# A nanobody against a helical face of a Flavobacterium toxin

The nanobody covers a largely helical surface on a toxin from Flavobacterium, where aromatic and aliphatic side chains lie beside a polar patch of asparagine, serine and aspartate. All structures and binding outcomes here are computational estimates, and none has been measured.

Target sequence: MKYRITEAAYNDLSDIYLYTFQNWSENQASKYFESIIEEIQLFSENPEKAKPMPKVGADFFYFRALSHYVFFKKNRETIEVVRILHKMMDFSQHLE

Starting nanobody: EVQLVESGGGLVQPGGSLTLSCAASGFTISSYAMAWYRQAPGKKRELVAGVNVYGKTNYMDSVKGRFTISRDNAKNSVYLQMNSLRAEDTAVYYCAAFKIVSPNTRQLYWGQGTLVTVSS

Backbone model:
């Protein structure tokens, strides 16, 4: 199964990258980013392993990648990553 | 050519104020997360303030309430208002722009820096 990252999720990744770069090297920020991308790739191949979000919608799911949660919508042949939020955030205010 | 050019640094007494400006050329900042970093002699570069594409700001603890970051996408510029300056704010201040374009493409631009000296 393929994956797509929305503009909103790319903006989330940009924020994560700059925040990670604050007290770490660029190499460490790149590694954190690449780990998130790798988890997205793995869950695109096995989307049934992600947790459902029935209150948001029947086709919405999430999984954890490091200190963040990745939220996606499942289509027939793709997953669409809609947001990437820190695990300490209130998700109800950031998901639409 | 992509450039970020900082200006507004200088010598100021403790308690004083400065406004730093960062003008971007060769790209449009509207889709970039923007930040100010600083580096004092012998110290690591540290994030001072950031503003994302939605206008959400973040600050390091020691500058909260004293510094304000803002972006003006129409002028392709970012500003750092620095009030109640202290000697420990002495550093070279750098503007940065960051955008992830695709899983394999990241854009990170740095300015050349502007020196801020807080001294009696």

Numbering is sequential along each chain and follows no antibody scheme. In the starting model, the binder's CDR3 spreads across target Y10, L13, S14, Y17, L18 and F33, while CDR2 hydrogen bonds to target N11 and D15. The framework meets target L18 and the loop residues F21 and Q22. Every substitution is in the binder, and each variant is built from and compared with the best design so far.

## CDR3 and CDR2 along the helices

With Y54->F/V101->T/R106->F, predicted binding is reduced. Binder Y54 starts with a hydrogen bond to target N11, while binder R106 lies against target Y17 and F33, hydrogen bonds to S30 and forms a salt bridge with E34. Phenylalanine side chains offer no such polar links, and binder 101 only grazes target Y10. The variant cannot be placed reliably, so the cause remains open.

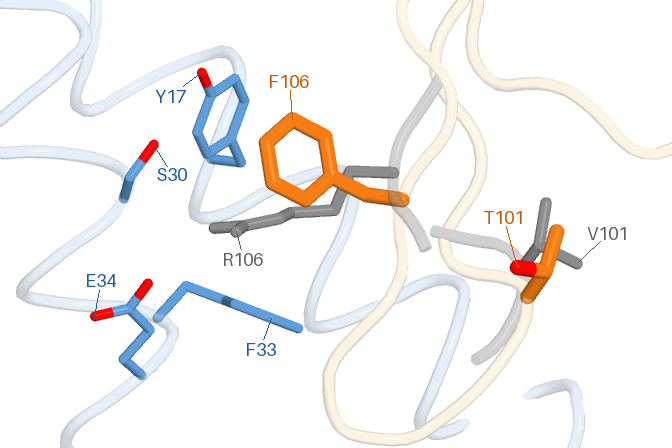
R106->F and V101->T near target Y17, S30, F33 and E34, with old side chains in gray, new ones in orange and target residues in blue. The close-ups each come from a single predicted structure, whose polar contacts are dashed; the text follows the consensus of the predictions, so the two can differ.

V53->N/F98->P/P103->I sends computed binding sharply down. In the starting design, binder V53 meets target N11, binder F98 covers target S14, Y17 and L18, and binder P103 rests against target Y3, Y10 and I37. No dependable pose emerges. Proline restricts the backbone, so adding one and removing another may reshape CDR3.

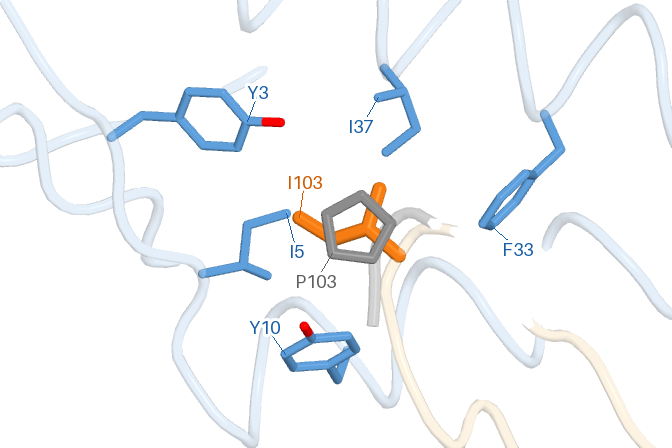
P103->I among target Y3, I5, Y10, F33 and I37.

Predicted affinity is also far lower for V53->S/F98->W/P103->F. The same sites now carry a small polar group in CDR2 and larger rings in CDR3. Crowding against the target helices is plausible, although the variant's placement is too uncertain to show it.

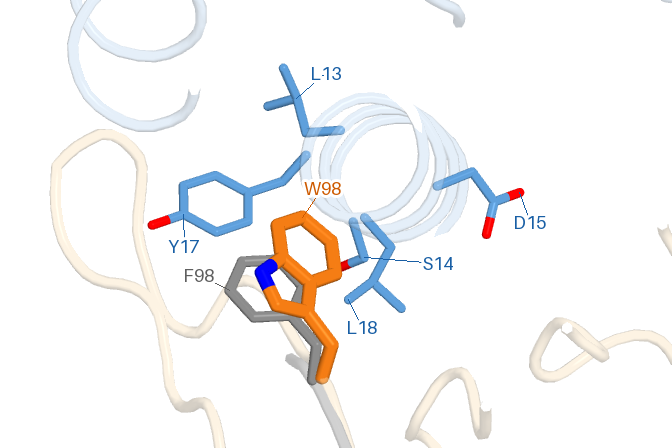
F98->W, with the variant laid onto the earlier design's pose, beside target L13, S14, D15, Y17 and L18.

K56->R/K99->R/V101->I leaves predicted binding essentially unchanged. Binder 99 and 101 only skim target S14 and Y10, respectively, before and after. Binder K56 brushes target M89, and its replacement sits near the like charge of target R83. These conservative changes at the margin seem to matter little, and they are not kept.

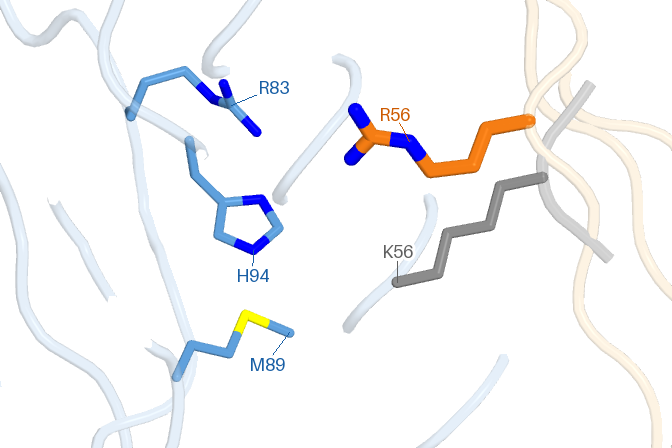
K56->R near target R83, M89 and H94.

For I100->A/S102->E/L108->W, computed binding goes down. Binder I100 nestles among target Y10, L13, S14 and F33, with its backbone hydrogen bonded to S14, whereas binder S102 and L108 hardly reach the target. Alanine would leave much of that hydrophobic site empty, but without a trustworthy pose the added charge and bulk are suspects too.

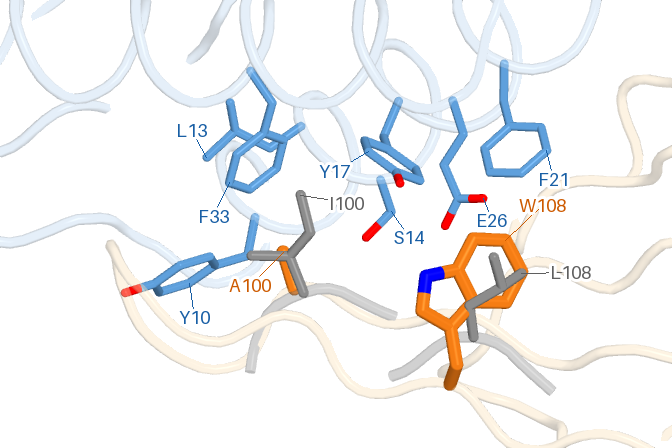
I100->A and L108->W with target Y10, L13, S14, Y17, F21, E26 and F33.

S102->Y/P103->N/R106->G lowers predicted affinity. Glycine removes the side chain that spans target Y17, S30, F33 and E34, and asparagine puts a polar group where proline meets target Y3, Y10 and I37. The new contacts are unresolved, though losing a proline while gaining a glycine could loosen the loop.

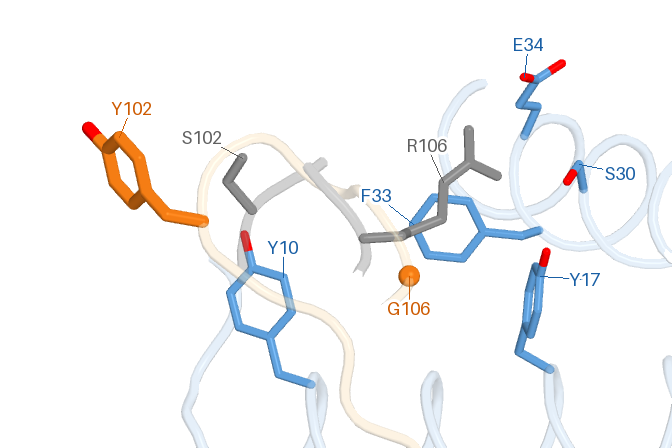
R106->G and S102->Y near target Y10, Y17, S30, F33 and E34.

Predicted binding is reduced with I100->T/P103->I/R106->G as well. All three original side chains cover the hydrophobic surface around target Y10 and F33. Threonine is smaller and more polar than isoleucine and glycine covers almost nothing, so poorer burial is a reasonable guess, with no settled structure to confirm it.

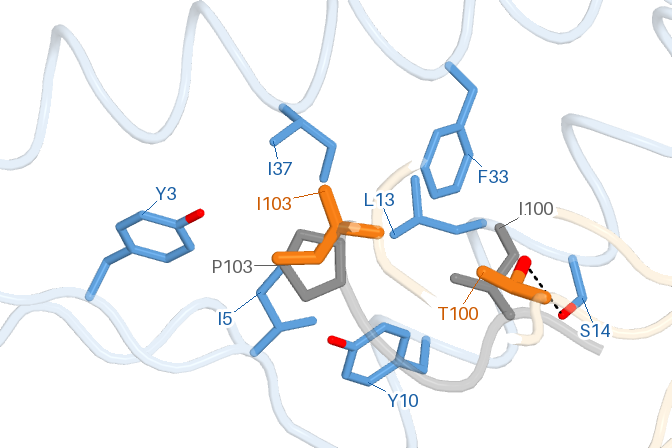
I100->T and P103->I against target Y3, I5, Y10, L13, S14, F33 and I37.

## The surface around target S14, D15 and L18

A33->I/N52->L/K99->Q brings computed binding down. Binder N52 hydrogen bonds to target D15, and binder A33 lies just within reach of target D15 and L18. Their replacements would put larger nonpolar groups beside a carboxylate and remove its partner, which is probably unfavorable. Binder 99 is peripheral, and the new arrangement is uncertain.

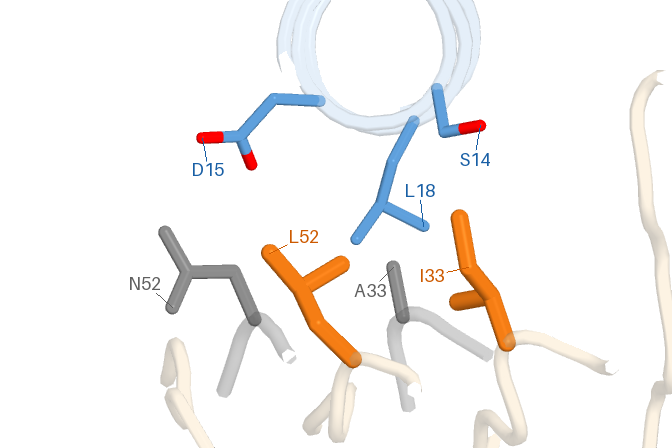
N52->L and A33->I beside target S14, D15 and L18.

The variant F98->L/I100->S/R106->T has lower predicted affinity. It shrinks three CDR3 side chains that together cover target Y10, L13, S14, Y17, L18 and F33. No clear pose results, but the hydroxyl groups at binder 100 and 106 seem poorly matched to such a nonpolar surface.

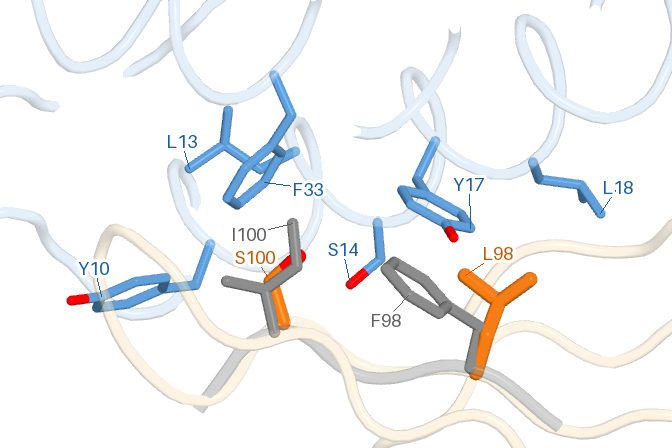
I100->S and F98->L with target Y10, L13, S14, Y17, L18 and F33.

F98->Y/S102->V reduces predicted binding. Tyrosine adds a hydroxyl to the ring lying on target S14, Y17 and L18, and valine adds a branch where serine only brushes target Y10 and F33. Either could disturb the fit, and the model is too unsure to separate them.

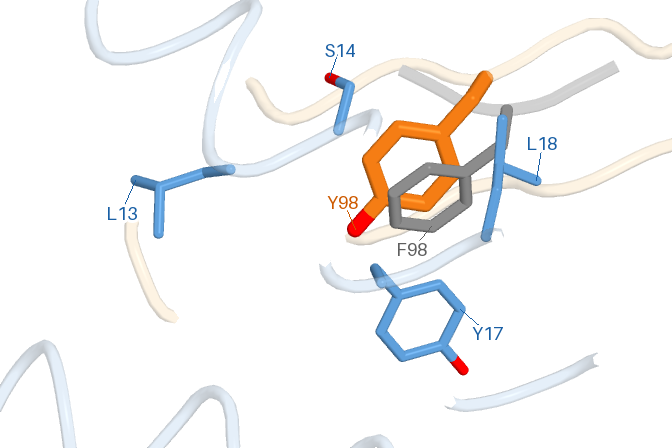
F98->Y beside target L13, S14, Y17 and L18.

With A33->L/V53->Y/F98->Y, computed binding again goes down. Each substitution enlarges a side chain facing the target helix between N11 and L18. The new contacts cannot be read reliably, but there may be little spare room along this face. The starting nanobody remains the best design so far.

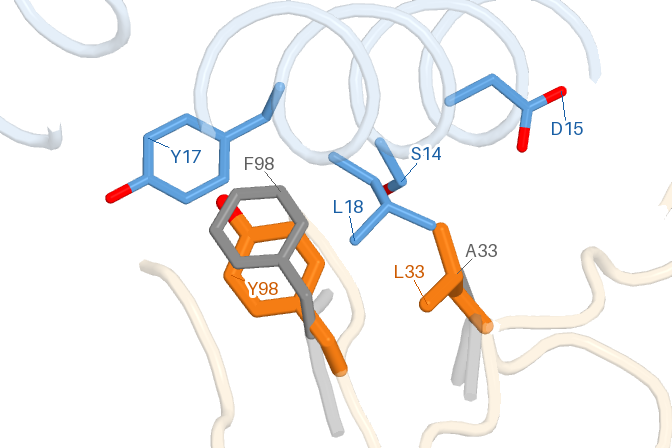
F98->Y and A33->L near target S14, D15, Y17 and L18.

With F98->V/V101->I/L108->S, predicted binding is greatly improved. Binder V98 keeps the ring's contacts with target S14, Y17 and L18. Binder I101 still only grazes target Y10, and binder 108 trades faint contact with target F21 and E26 for faint contact with Y17 and E26.

Elsewhere, binder A33 settles against target S14 and binder A35 against target L18, while binder Y37 gains a hydrogen bond to the backbone of target Q22. A compact valine may let the helix seat closer to CDR1, although no variant isolates its effect. All three substitutions are carried forward.

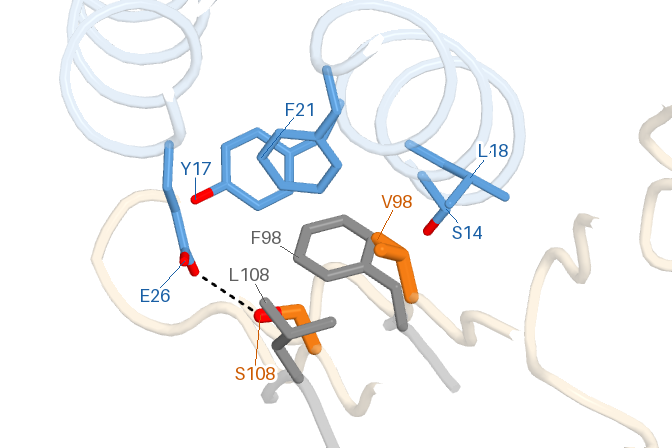
F98->V and L108->S with target S14, Y17, L18, F21 and E26.

## CDR3 from tip to base

V53->Y/P103->T makes predicted affinity much lower. It places a large ring where valine meets target N11 and replaces the proline near target Y3 and I37. No convincing pose is found. Both positions have changed in earlier losing variants, so bulk in CDR2 and lost rigidity in CDR3 are both credible causes.

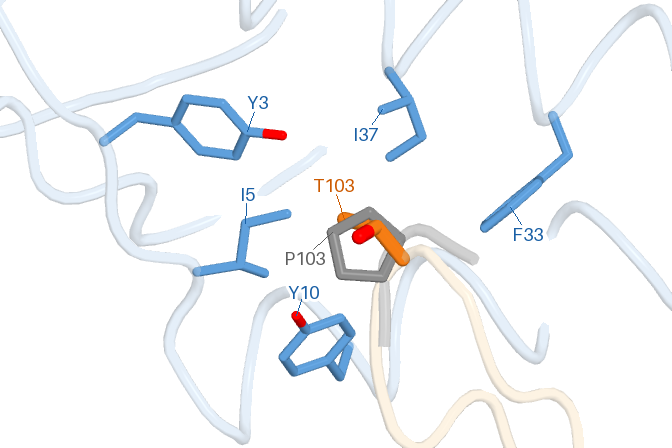
P103->T among target Y3, I5, Y10, F33 and I37.

Computed binding goes down with A35->V/I100->Q. Binder V35 still touches target L18. Binder Q100 keeps target Y10, F33 and the backbone hydrogen bond to S14, but loses the isoleucine's packing against L13, S14 and Y17.

The pose shifts, giving binder R45 a salt bridge with target E26 and bringing binder L47 onto target L18 and F21. Meanwhile binder A33 leaves target S14, and binder Y37 loses its hydrogen bonds to the target backbone at L18 and Q22. The new framework contacts apparently do not make up for a poorer central fit.

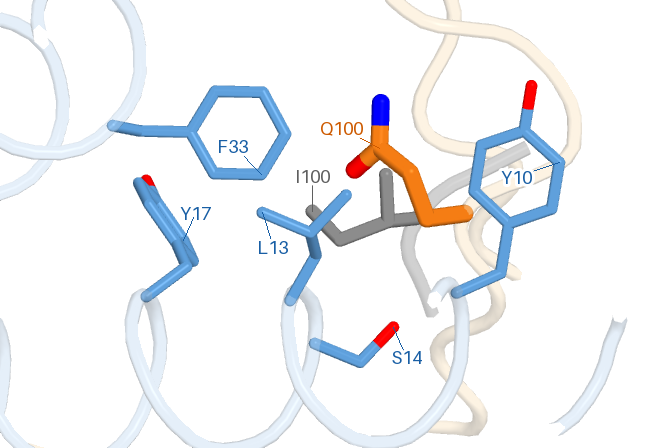
I100->Q against target Y10, L13, S14, Y17 and F33.

For N52->D/V98->K, predicted binding is strongly reduced. Aspartate would face the like charge of target D15, formerly a hydrogen bond partner, and lysine would bring a long, charged chain to the valine's site on target S14, Y17 and L18. Both look costly, though the variant has no reliable placement.

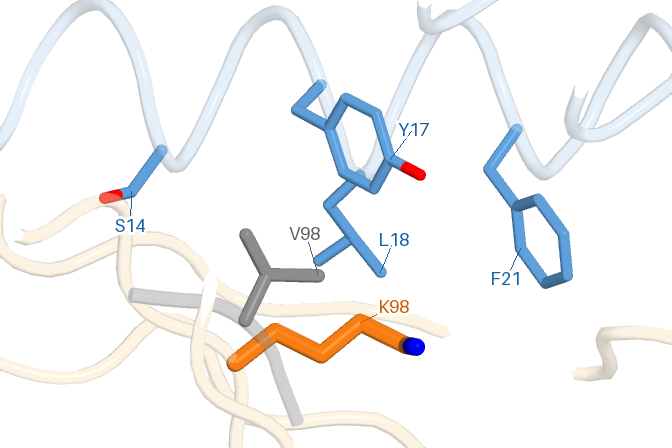
V98->K near target S14, Y17, L18 and F21.

## CDR1 together with CDR3

S31->T/I101->V gives higher predicted affinity. Neither residue at binder 31 makes lasting contact with the target, and binder 101, back to its original valine, still just skims target Y10. Binder N52 even loses its hydrogen bond to target D15. The contacts do not explain the gain, but this becomes the best design so far.

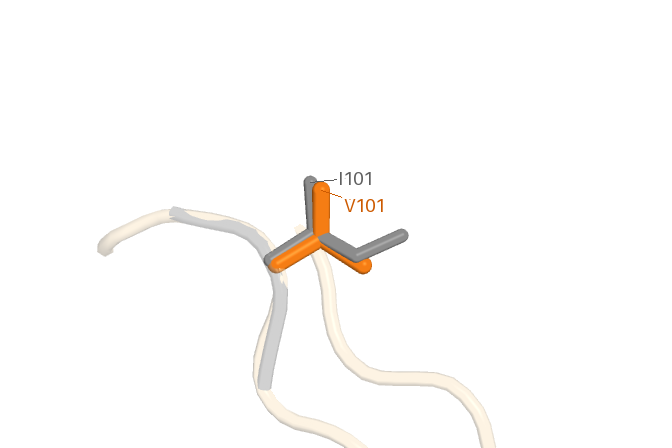
I101->V, with no target residue close enough to be drawn.

A33->S/V101->I/R106->I improves predicted binding, and all three substitutions are kept. Where alanine only rests on target S14, binder S33 also meets target Y19 and hydrogen bonds to both the side chain and backbone of target D15. Binder I106 retains target Y17 and F33 while giving up the arginine's links to S30 and E34, which suggests those links are dispensable here. Binder 101 stays marginal.

The backbone of binder M34 gains a hydrogen bond to target Y19, and binder K44 reaches target N23. Binder Y37 exchanges its contacts with target F21 and Q22 for W24. A small hydroxyl beside the target aspartate is an attractive explanation, but the credit cannot be divided.

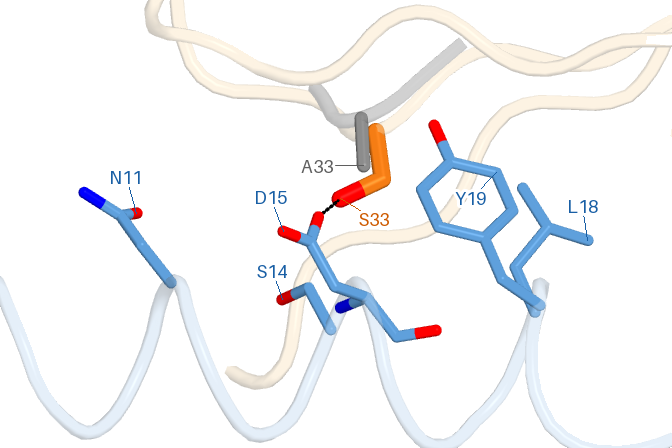
A33->S beside target N11, S14, D15, L18 and Y19.

M34->W/I100->Q/P103->V takes computed binding steeply down. Binder W34 keeps the backbone hydrogen bond to target Y19. Binder Q100 holds its backbone bond to target S14 but loses packing against S14 and Y17. Binder V103 keeps target I37 and gains a backbone hydrogen bond to target Y10, but loses Y3.

Binder S33 and L47 also lose hydrogen bonds to the target backbone at D15 and Q22, respectively, although the leucine now leans on that glutamine. Binder Y37 parts from target W24. The disturbance seems to spread well beyond the substituted sites, and the variant is dropped.

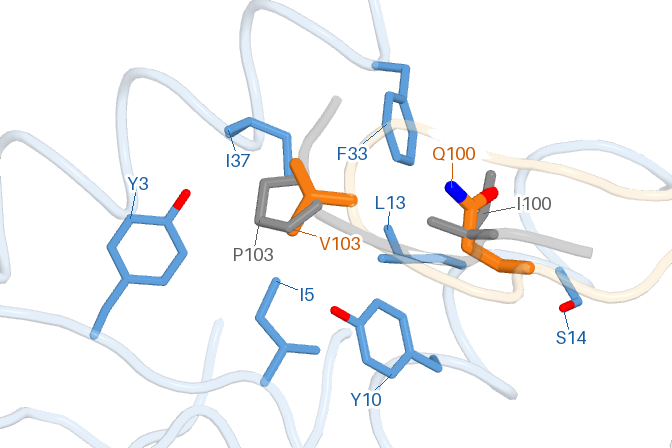
I100->Q and P103->V with target Y3, I5, Y10, L13, S14, F33 and I37.

## The whole interface

The best design overall carries S31->T/A33->S/F98->V/V101->I/R106->I/L108->S. Its predicted binding is much improved over the start, and its interface is modelled with confidence.

Final nanobody: EVQLVESGGGLVQPGGSLTLSCAASGFTISTYSMAWYRQAPGKKRELVAGVNVYGKTNYMDSVKGRFTISRDNAKNSVYLQMNSLRAEDTAVYYCAAVKIISPNTIQSYWGQGTLVTVSS

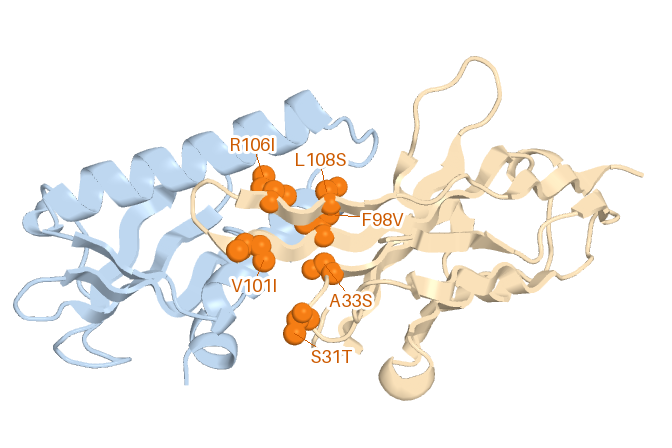
The final complex, with the target in pale blue, the binder in pale orange and side chains that differ from the start as orange spheres.

The predictions favor a CDR3 that lays compact aliphatic side chains on the helices. Binder V98 covers target S14, Y17 and L18, binder I100 fills the site among target Y10, L13, Y17 and F33, and binder I106 meets target Y17 and F33. Binder P103 sits against target Y3 and I37. Every variant replacing I100 or P103 fares worse, though always alongside other substitutions.

At the polar patch, the predictions favor neutral hydrogen bonding groups: binder S33 and N52 for target D15, and binder Y54 for target N11, with a modest V53 alongside. A small binder A35 accommodates target L18 and Y19, while framework Y37 and W110 supply aromatic contacts to target W24. The backbones of binder R45 and L47 hydrogen bond to the same target loop. Binder 101 accepts valine or isoleucine.

The combined variants argue against bulky residues at binder 33 and 53, rings or positive charge at 98, and nonpolar or acidic side chains at 52. They also argue against a smaller or polar residue at binder 100, glycine at 106, and loss of the proline at 103.